Biochemist: Which surface of 2,5-diamino-6-ribosylamino-4(3H)-pyrimidinone 5'-phosphate reductase from Methanomicrobia does this minibinder cover?

The target sequence is MVGIGTVLSDDPSLTVKSEEFRKERRDTGKDENPIRIVADSLARTPVDADILMKGAGRRVILVSGSAPGVRLDGLREAGAEIVVTGEHRVDLVSALGRLYEMGVRRLMVEGGGSLNWSLLSHGLVDTVYVYVGNIILGGGSSPTLADGTGFSGIDGACQLELISLEQMDKGFVVEWQVK

The starting binder is METAKEIIERFLSLFYKWVRERVEEKYGPPENPADTVGLEMDVDNMKLSGIFIHILLFIYIKN

Predicted complex (target, then binder):
Amino acid sequence: MVGIGTVLSDDPSLTVKSEEFRKERRDTGKDENPIRIVADSLARTPVDADILMKGAGRRVILVSGSAPGVRLDGLREAGAEIVVTGEHRVDLVSALGRLYEMGVRRLMVEGGGSLNWSLLSHGLVDTVYVYVGNIILGGGSSPTLADGTGFSGIDGACQLELISLEQMDKGFVVEWQVK
Amino acid sequence: METAKEIIERFLSLFYKWVRERVEEKYGPPENPADTVGLEMDVDNMKLSGIFIHILLFIYIKN
């Protein structure tokens, strides 16, 4: 799942890229890709976005009741399934319930920071996985883990339990359990 | 000489594989074709700046 900000910024196809995992899915009669989901309250996803145009499989756009009907029609014509929750913004609690009904149990979220903040602040996240590489790219607008209003003070902060810290290649990976 | 793109692609490949293995260790083999574990971002279109950090949130959806 990605947020609309990531779609507009990065235009991801969000496909299975590992040939090993592609083979496993083919060998077990599964679609090429798992369900691909965009959280997009106002249906701003372009109808020609790579997530709609590239790769086989189901695409679901999570919208709010405020999404313009003309935009929804365009997305359906591009082959997307539309799920409506909430009035002005996607109600992520309700949206996860709808995804459960569609057969989703293990949901991986690629961000961006606004979507991550919304999921964390609503207590919906089980685990956070982080990779830190050995590359510096520069720029003043680096991505953040979560972008939002923030918790009020240290006592209200999202707390994590460290599960694993491992060197991987020339960087490291971290697994955090959300408390 | 390995390019920055090639380095990032290798990092993401190793990271996504590791994440998938950690999820399967905790929750067992994948049972549901709709589960989104195994999807990957496209490096070509990624907006990259600062120290390369990639973050995944995992949600186990319960009834």

Structural biologist: A largely hydrophobic stretch of strands and their neighboring loops. The binder's helix lies across target Tyr129 and Tyr131, its strand pairs with target strands, and its long connecting loop visits polar residues. All structures and outcomes here are computed predictions, untested by experiment.

Biochemist: What about the binder mutations I59V and N63M?

Structural biologist: Ile59 nestles among target Leu96, Leu107, Leu119, Leu124 and Val125; Asn63 touches target Tyr100. Predicted affinity holds steady, so the parent stays. The shorter valine keeps Leu107 and Leu124, apparently enough, and methionine still meets Tyr100.

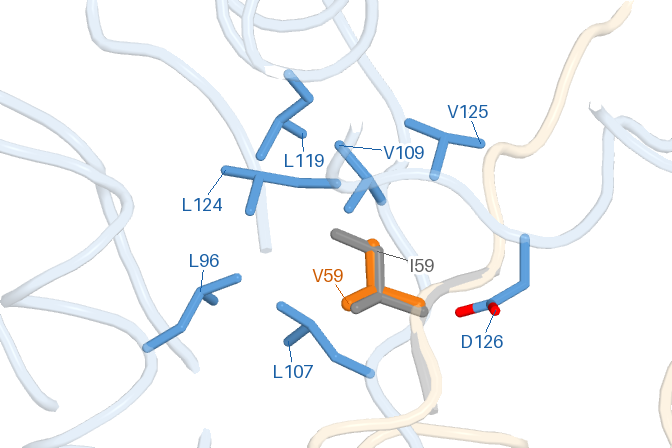
I59V near target Leu107 and Leu124, with the old side chain gray, the new one orange and target residues blue. These views use one predicted model apiece and draw its polar contacts as dashes; the text follows the consensus of the predictions, so the two can differ.

Biochemist: And F15P with V19T?

Structural biologist: Phe15 rests against target Tyr129, Val130, Tyr131 and Val173, and Val19 against Met108 and Tyr129. The mutant is disfavored by the calculation and dropped. Its placement is too uncertain to read contacts, but proline probably disrupts the helix, while threonine brings polarity to a greasy patch.

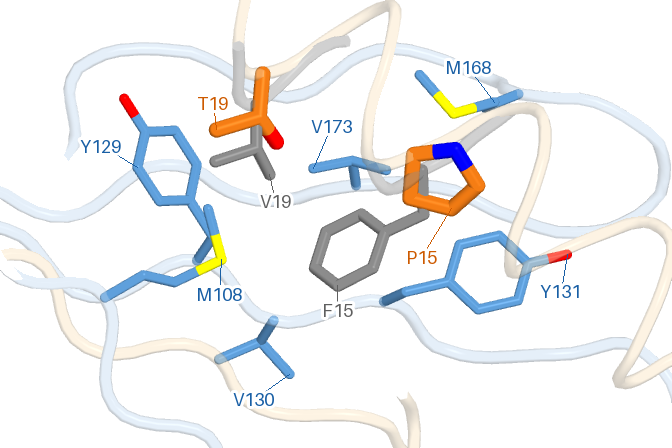
F15P and V19T beside target Met108, Tyr129 and Tyr131.

Biochemist: R10Y and L56I?

Structural biologist: Arg10 forms a salt bridge with target Asp169; Leu56 contacts target Met108 and Glu110. The calculation shows no preference, and neither is kept. Tyrosine only grazes Asp169, suggesting that bridge is dispensable, while isoleucine reproduces leucine's contacts.

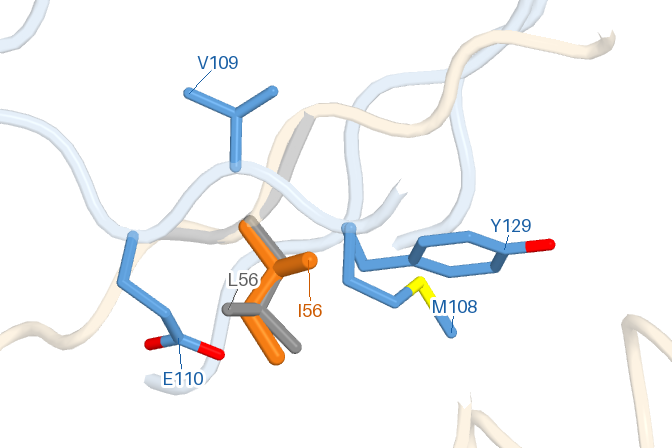
L56I beside target Met108 and Glu110.

Biochemist: How do D35E and K47V fare?

Structural biologist: Asp35 pairs with target Arg106, and the Lys47 backbone hydrogen-bonds to target Asp10. Predicted binding is about level, leaving the parent in place. Glutamate preserves the charge pair, and valine loses the Asp10 bond at little apparent cost.

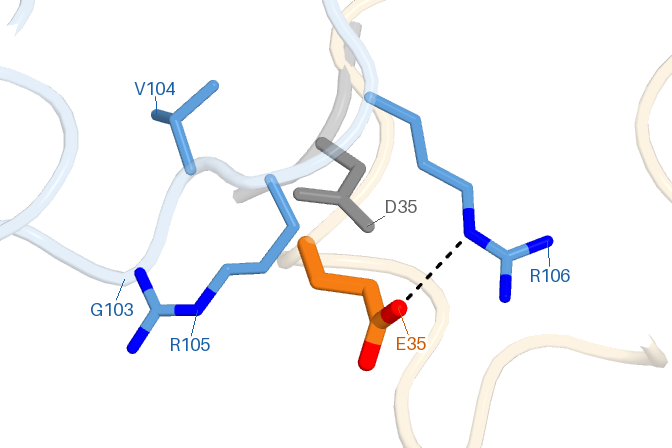
D35E beside target Arg105 and Arg106.

Biochemist: F11Q with S13F?

Structural biologist: Phe11 lies against target Tyr131, Gly133, Asn134, Ile135 and Asp169, whereas Ser13 has no lasting partner. Predicted affinity rises, and this becomes the parent. Gln11 hydrogen-bonds to Tyr131, Asn134 and Asp169, and Phe13 reaches target Ser18. An amide may suit that polar rim better than a ring, though either mutation could be responsible.

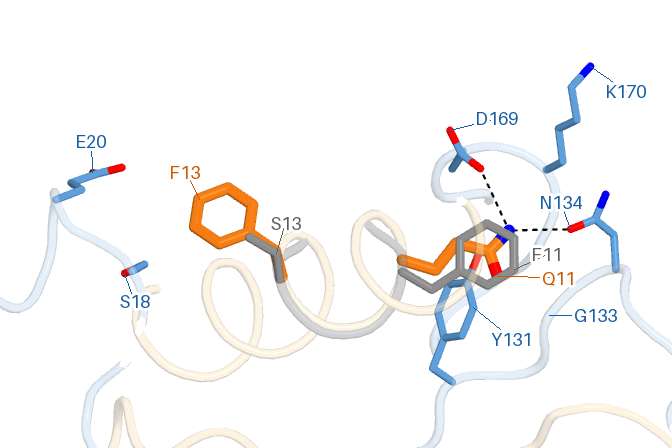
F11Q and S13F with target Ser18, Tyr131, Asn134 and Asp169.

Biochemist: What happens with Q11F, F15I, K47T and F58Y?

Structural biologist: Gln11 makes those hydrogen bonds, Phe15 fills its hydrophobic patch, Lys47 bonds to target Asp10, and Phe58 contacts target Arg106, Met108, Thr127 and Tyr129. Predicted affinity falls sharply, so the mutant is discarded. The hydrogen bonds at 11 and 47 vanish, Ile15 retains only target Tyr131, and Tyr58 loses Met108. Poorer packing at 15 plausibly contributes, but the blame cannot be apportioned.

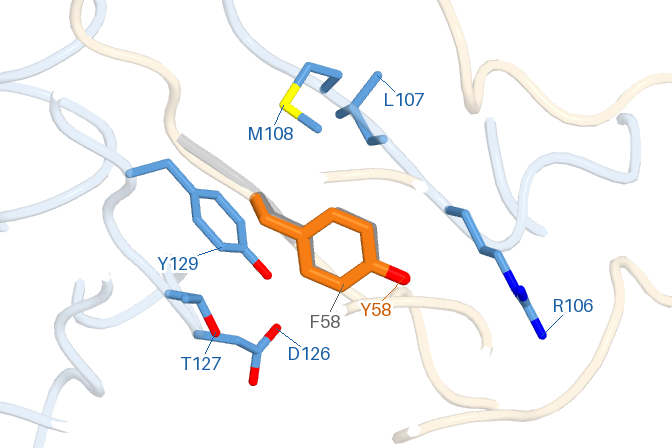
F58Y among target Arg106, Met108, Thr127 and Tyr129.

Biochemist: L39A and M46L?

Structural biologist: Leu39 touches target Leu14, Thr15, Pro34 and Arg36; Met46 skims target Asp10. Predicted affinity hardly moves, and the parent stands. Alanine keeps just Leu14 and Leu46 has no regular partner, so bulk at 39 seems unnecessary.

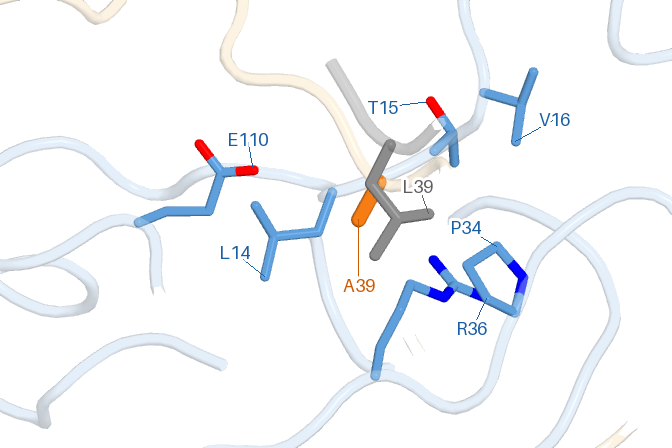
L39A near target Leu14, Thr15, Pro34 and Arg36.

Biochemist: Take I7R, W18F, M41R and Y60K.

Structural biologist: On the target, Ile7 meets Ile135; Trp18 covers Tyr129, Met168, Val173 and Glu175; Met41 touches Pro12 and Glu110; and Tyr60 lies along Arg105 and Arg106. No real change is predicted, and none is adopted. Arg7 still meets Ile135, Phe18 loses only Glu175, and Lys60 gives up both arginines. Arg41 gains a salt bridge to target Asp10, perhaps offsetting those losses.

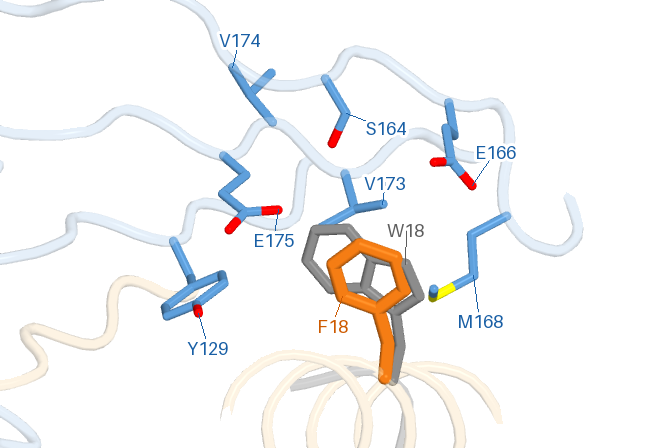
W18F beside target Tyr129, Met168, Val173 and Glu175.

Biochemist: V37A together with L39A?

Structural biologist: Val37 brushes target Met108, and Leu39 has the contacts just described. This pair is expected to enhance affinity, and both carry forward. Ala37 just reaches target Arg106, and Ala39 again keeps only Leu14. L39A was neutral alongside M46L, hinting at V37A or the combination, but the contacts do not explain the gain.

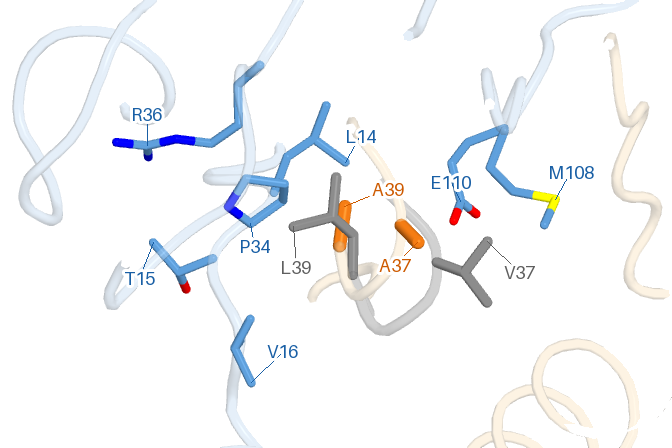
V37A and L39A near target Leu14 and Met108.

Biochemist: R20F and Y27R?

Structural biologist: Arg20 leans on target Phe21 and pairs with Glu24; Tyr27 bonds through its backbone to target Arg106. The calculation rates the mutant like the parent, which remains. Phe20 trades the salt bridge for contact with target Met108, perhaps an even exchange, and Arg27 keeps the backbone bond.

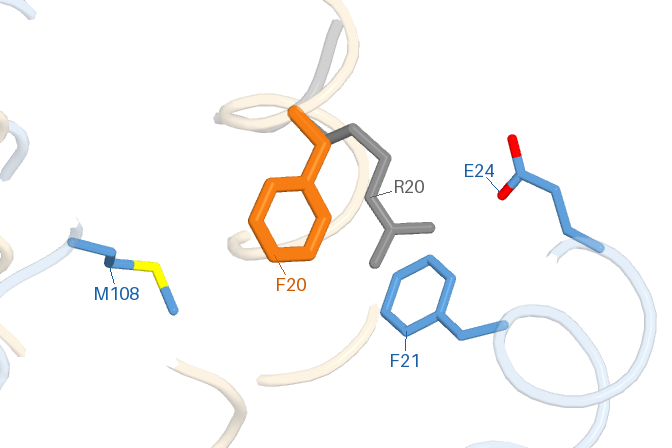
R20F with target Phe21, Glu24 and Met108.

Biochemist: Y16R with K17W?

Structural biologist: Tyr16 hydrogen-bonds to target Glu110; Lys17 pairs with target Glu20 and touches Phe21. Expected affinity is much the same, so neither is retained. Arg16 forms a salt bridge with Glu110, while Trp17 contacts Glu20 and Phe21 without a charge. One bridge may simply replace another.

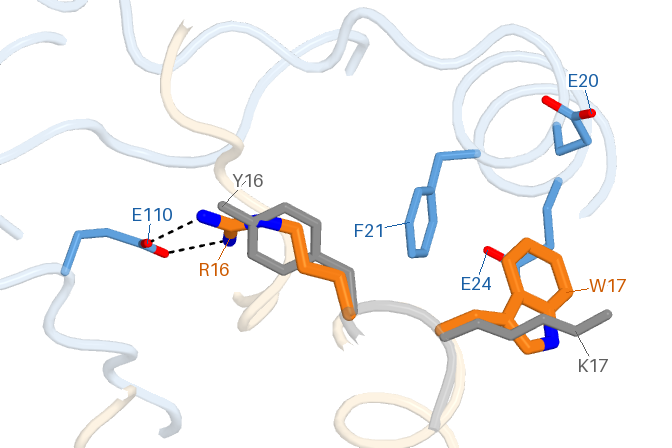
Y16R and K17W near target Glu20, Phe21 and Glu110.

Biochemist: What about W18Y and F52Y?

Structural biologist: Trp18 still covers the patch around target Met168, and Phe52 sits against target Tyr131. The mutant is predicted to strengthen binding and becomes the parent. Tyr18 keeps target Tyr129, Met168 and Val173 and adds a hydrogen bond to Ser164, which phenylalanine could not offer. Tyr52 adds packing against target Gly133. Either could account for the gain.

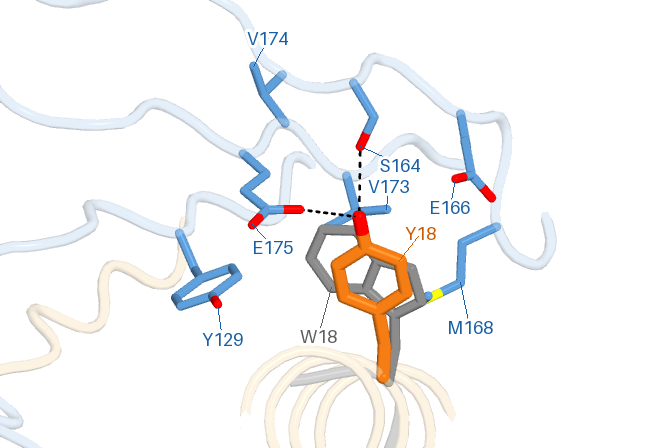
W18Y with target Tyr129, Ser164, Met168 and Val173.

Biochemist: P33D and A37L?

Structural biologist: Both old residues make only glancing contact, Pro33 with target Arg25, Asp31 and Pro34, and Ala37 with target Arg106 and Met108. Predicted affinity is essentially unchanged, as is the parent. Leu37 settles against Arg106 and Met108, while Asp33 touches target Lys30 but approaches Asp31. Repulsion might cancel the added packing.

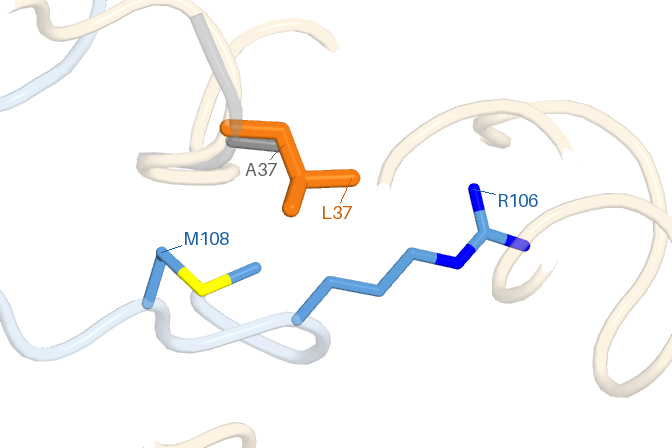
A37L beside target Arg106 and Met108.

Biochemist: K47A with L56I?

Structural biologist: Lys47 touches target Ser9 and bonds to Asp10; Leu56 contacts target Glu110 and pairs with Tyr129. The calculation is indifferent, so the parent continues. Both replacements keep their backbone hydrogen bonds, and Ile56 also touches target Met108. Side-chain identity seems secondary here.

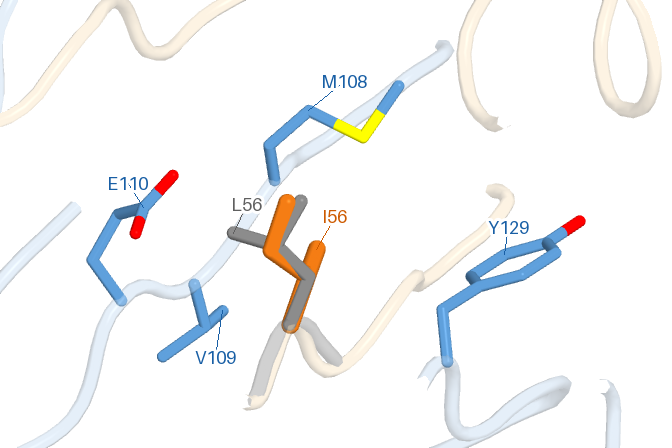
L56I with target Met108, Glu110 and Tyr129.

Biochemist: And P33D, A34K, M41R and D42E?

Structural biologist: Pro33 skims the target around Asp31, and Ala34 around Ile35 and Gly103. Met41 touches target Pro12 and Glu110, and Asp42 touches target Lys17. The set is predicted to boost binding and is kept. Arg41 pairs with target Asp10, and Glu42 pairs with Lys17 and hydrogen-bonds to target Ser13. Lys34 rests on Ile35 and Gly103, while Asp33 again nears Asp31. Complementary charges probably help, but P33D and M41R also appeared in neutral mutants, and no mutation is isolated.

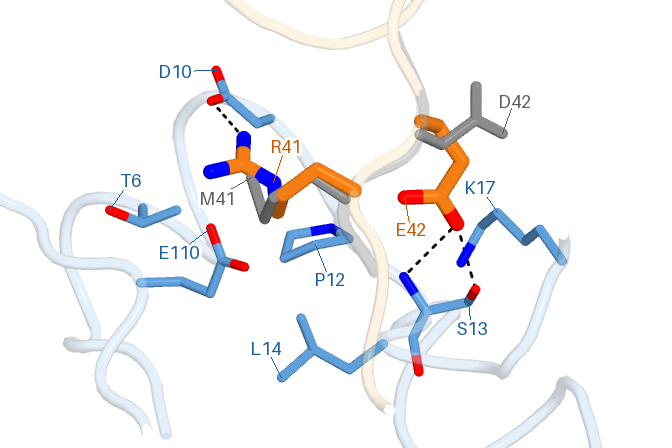
M41R and D42E with target Asp10, Ser13, Lys17 and Glu110.

Biochemist: Which design is best overall?

Structural biologist: That last mutant, with a confidently modelled interface and predicted affinity far above the start. It carries F11Q, S13F, W18Y, P33D, A34K, V37A, L39A, M41R, D42E and F52Y.

Its sequence is METAKEIIERQLFLFYKYVRERVEEKYGPPENDKDTAGAEREVDNMKLSGIYIHILLFIYIKN

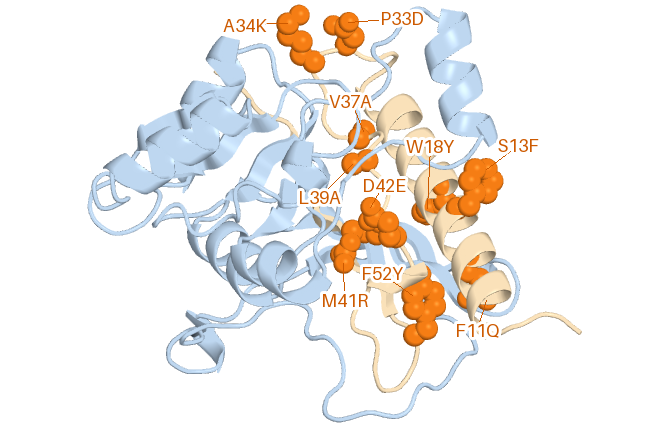
The final complex, with the target pale blue, the binder pale orange and side chains differing from the start as orange spheres.

Biochemist: So what does this target want from a binder?

Structural biologist: The predictions favor an intact helix presenting Phe15, Val19 and an aromatic residue at 18 to the target's hydrophobic patch of Met108, Tyr129, Tyr131, Met168 and Val173. They favor a backbone-paired strand with nonpolar side chains from binder positions 55 to 59, where modest swaps at 56 and 59 are tolerated.

Around that core, the favored combinations match polar partners: binder Gln11 with target Asn134 and Asp169, binder Arg41 with target Asp10, and binder Glu42 with target Ser13 and Lys17. They also include Phe13, Tyr18 and Tyr52, and alanine suffices at 37 and 39. Avoid proline within the helix, and be wary of shrinking Phe15 or giving up Gln11's hydrogen bonds, though those warnings come from mutations made in combination.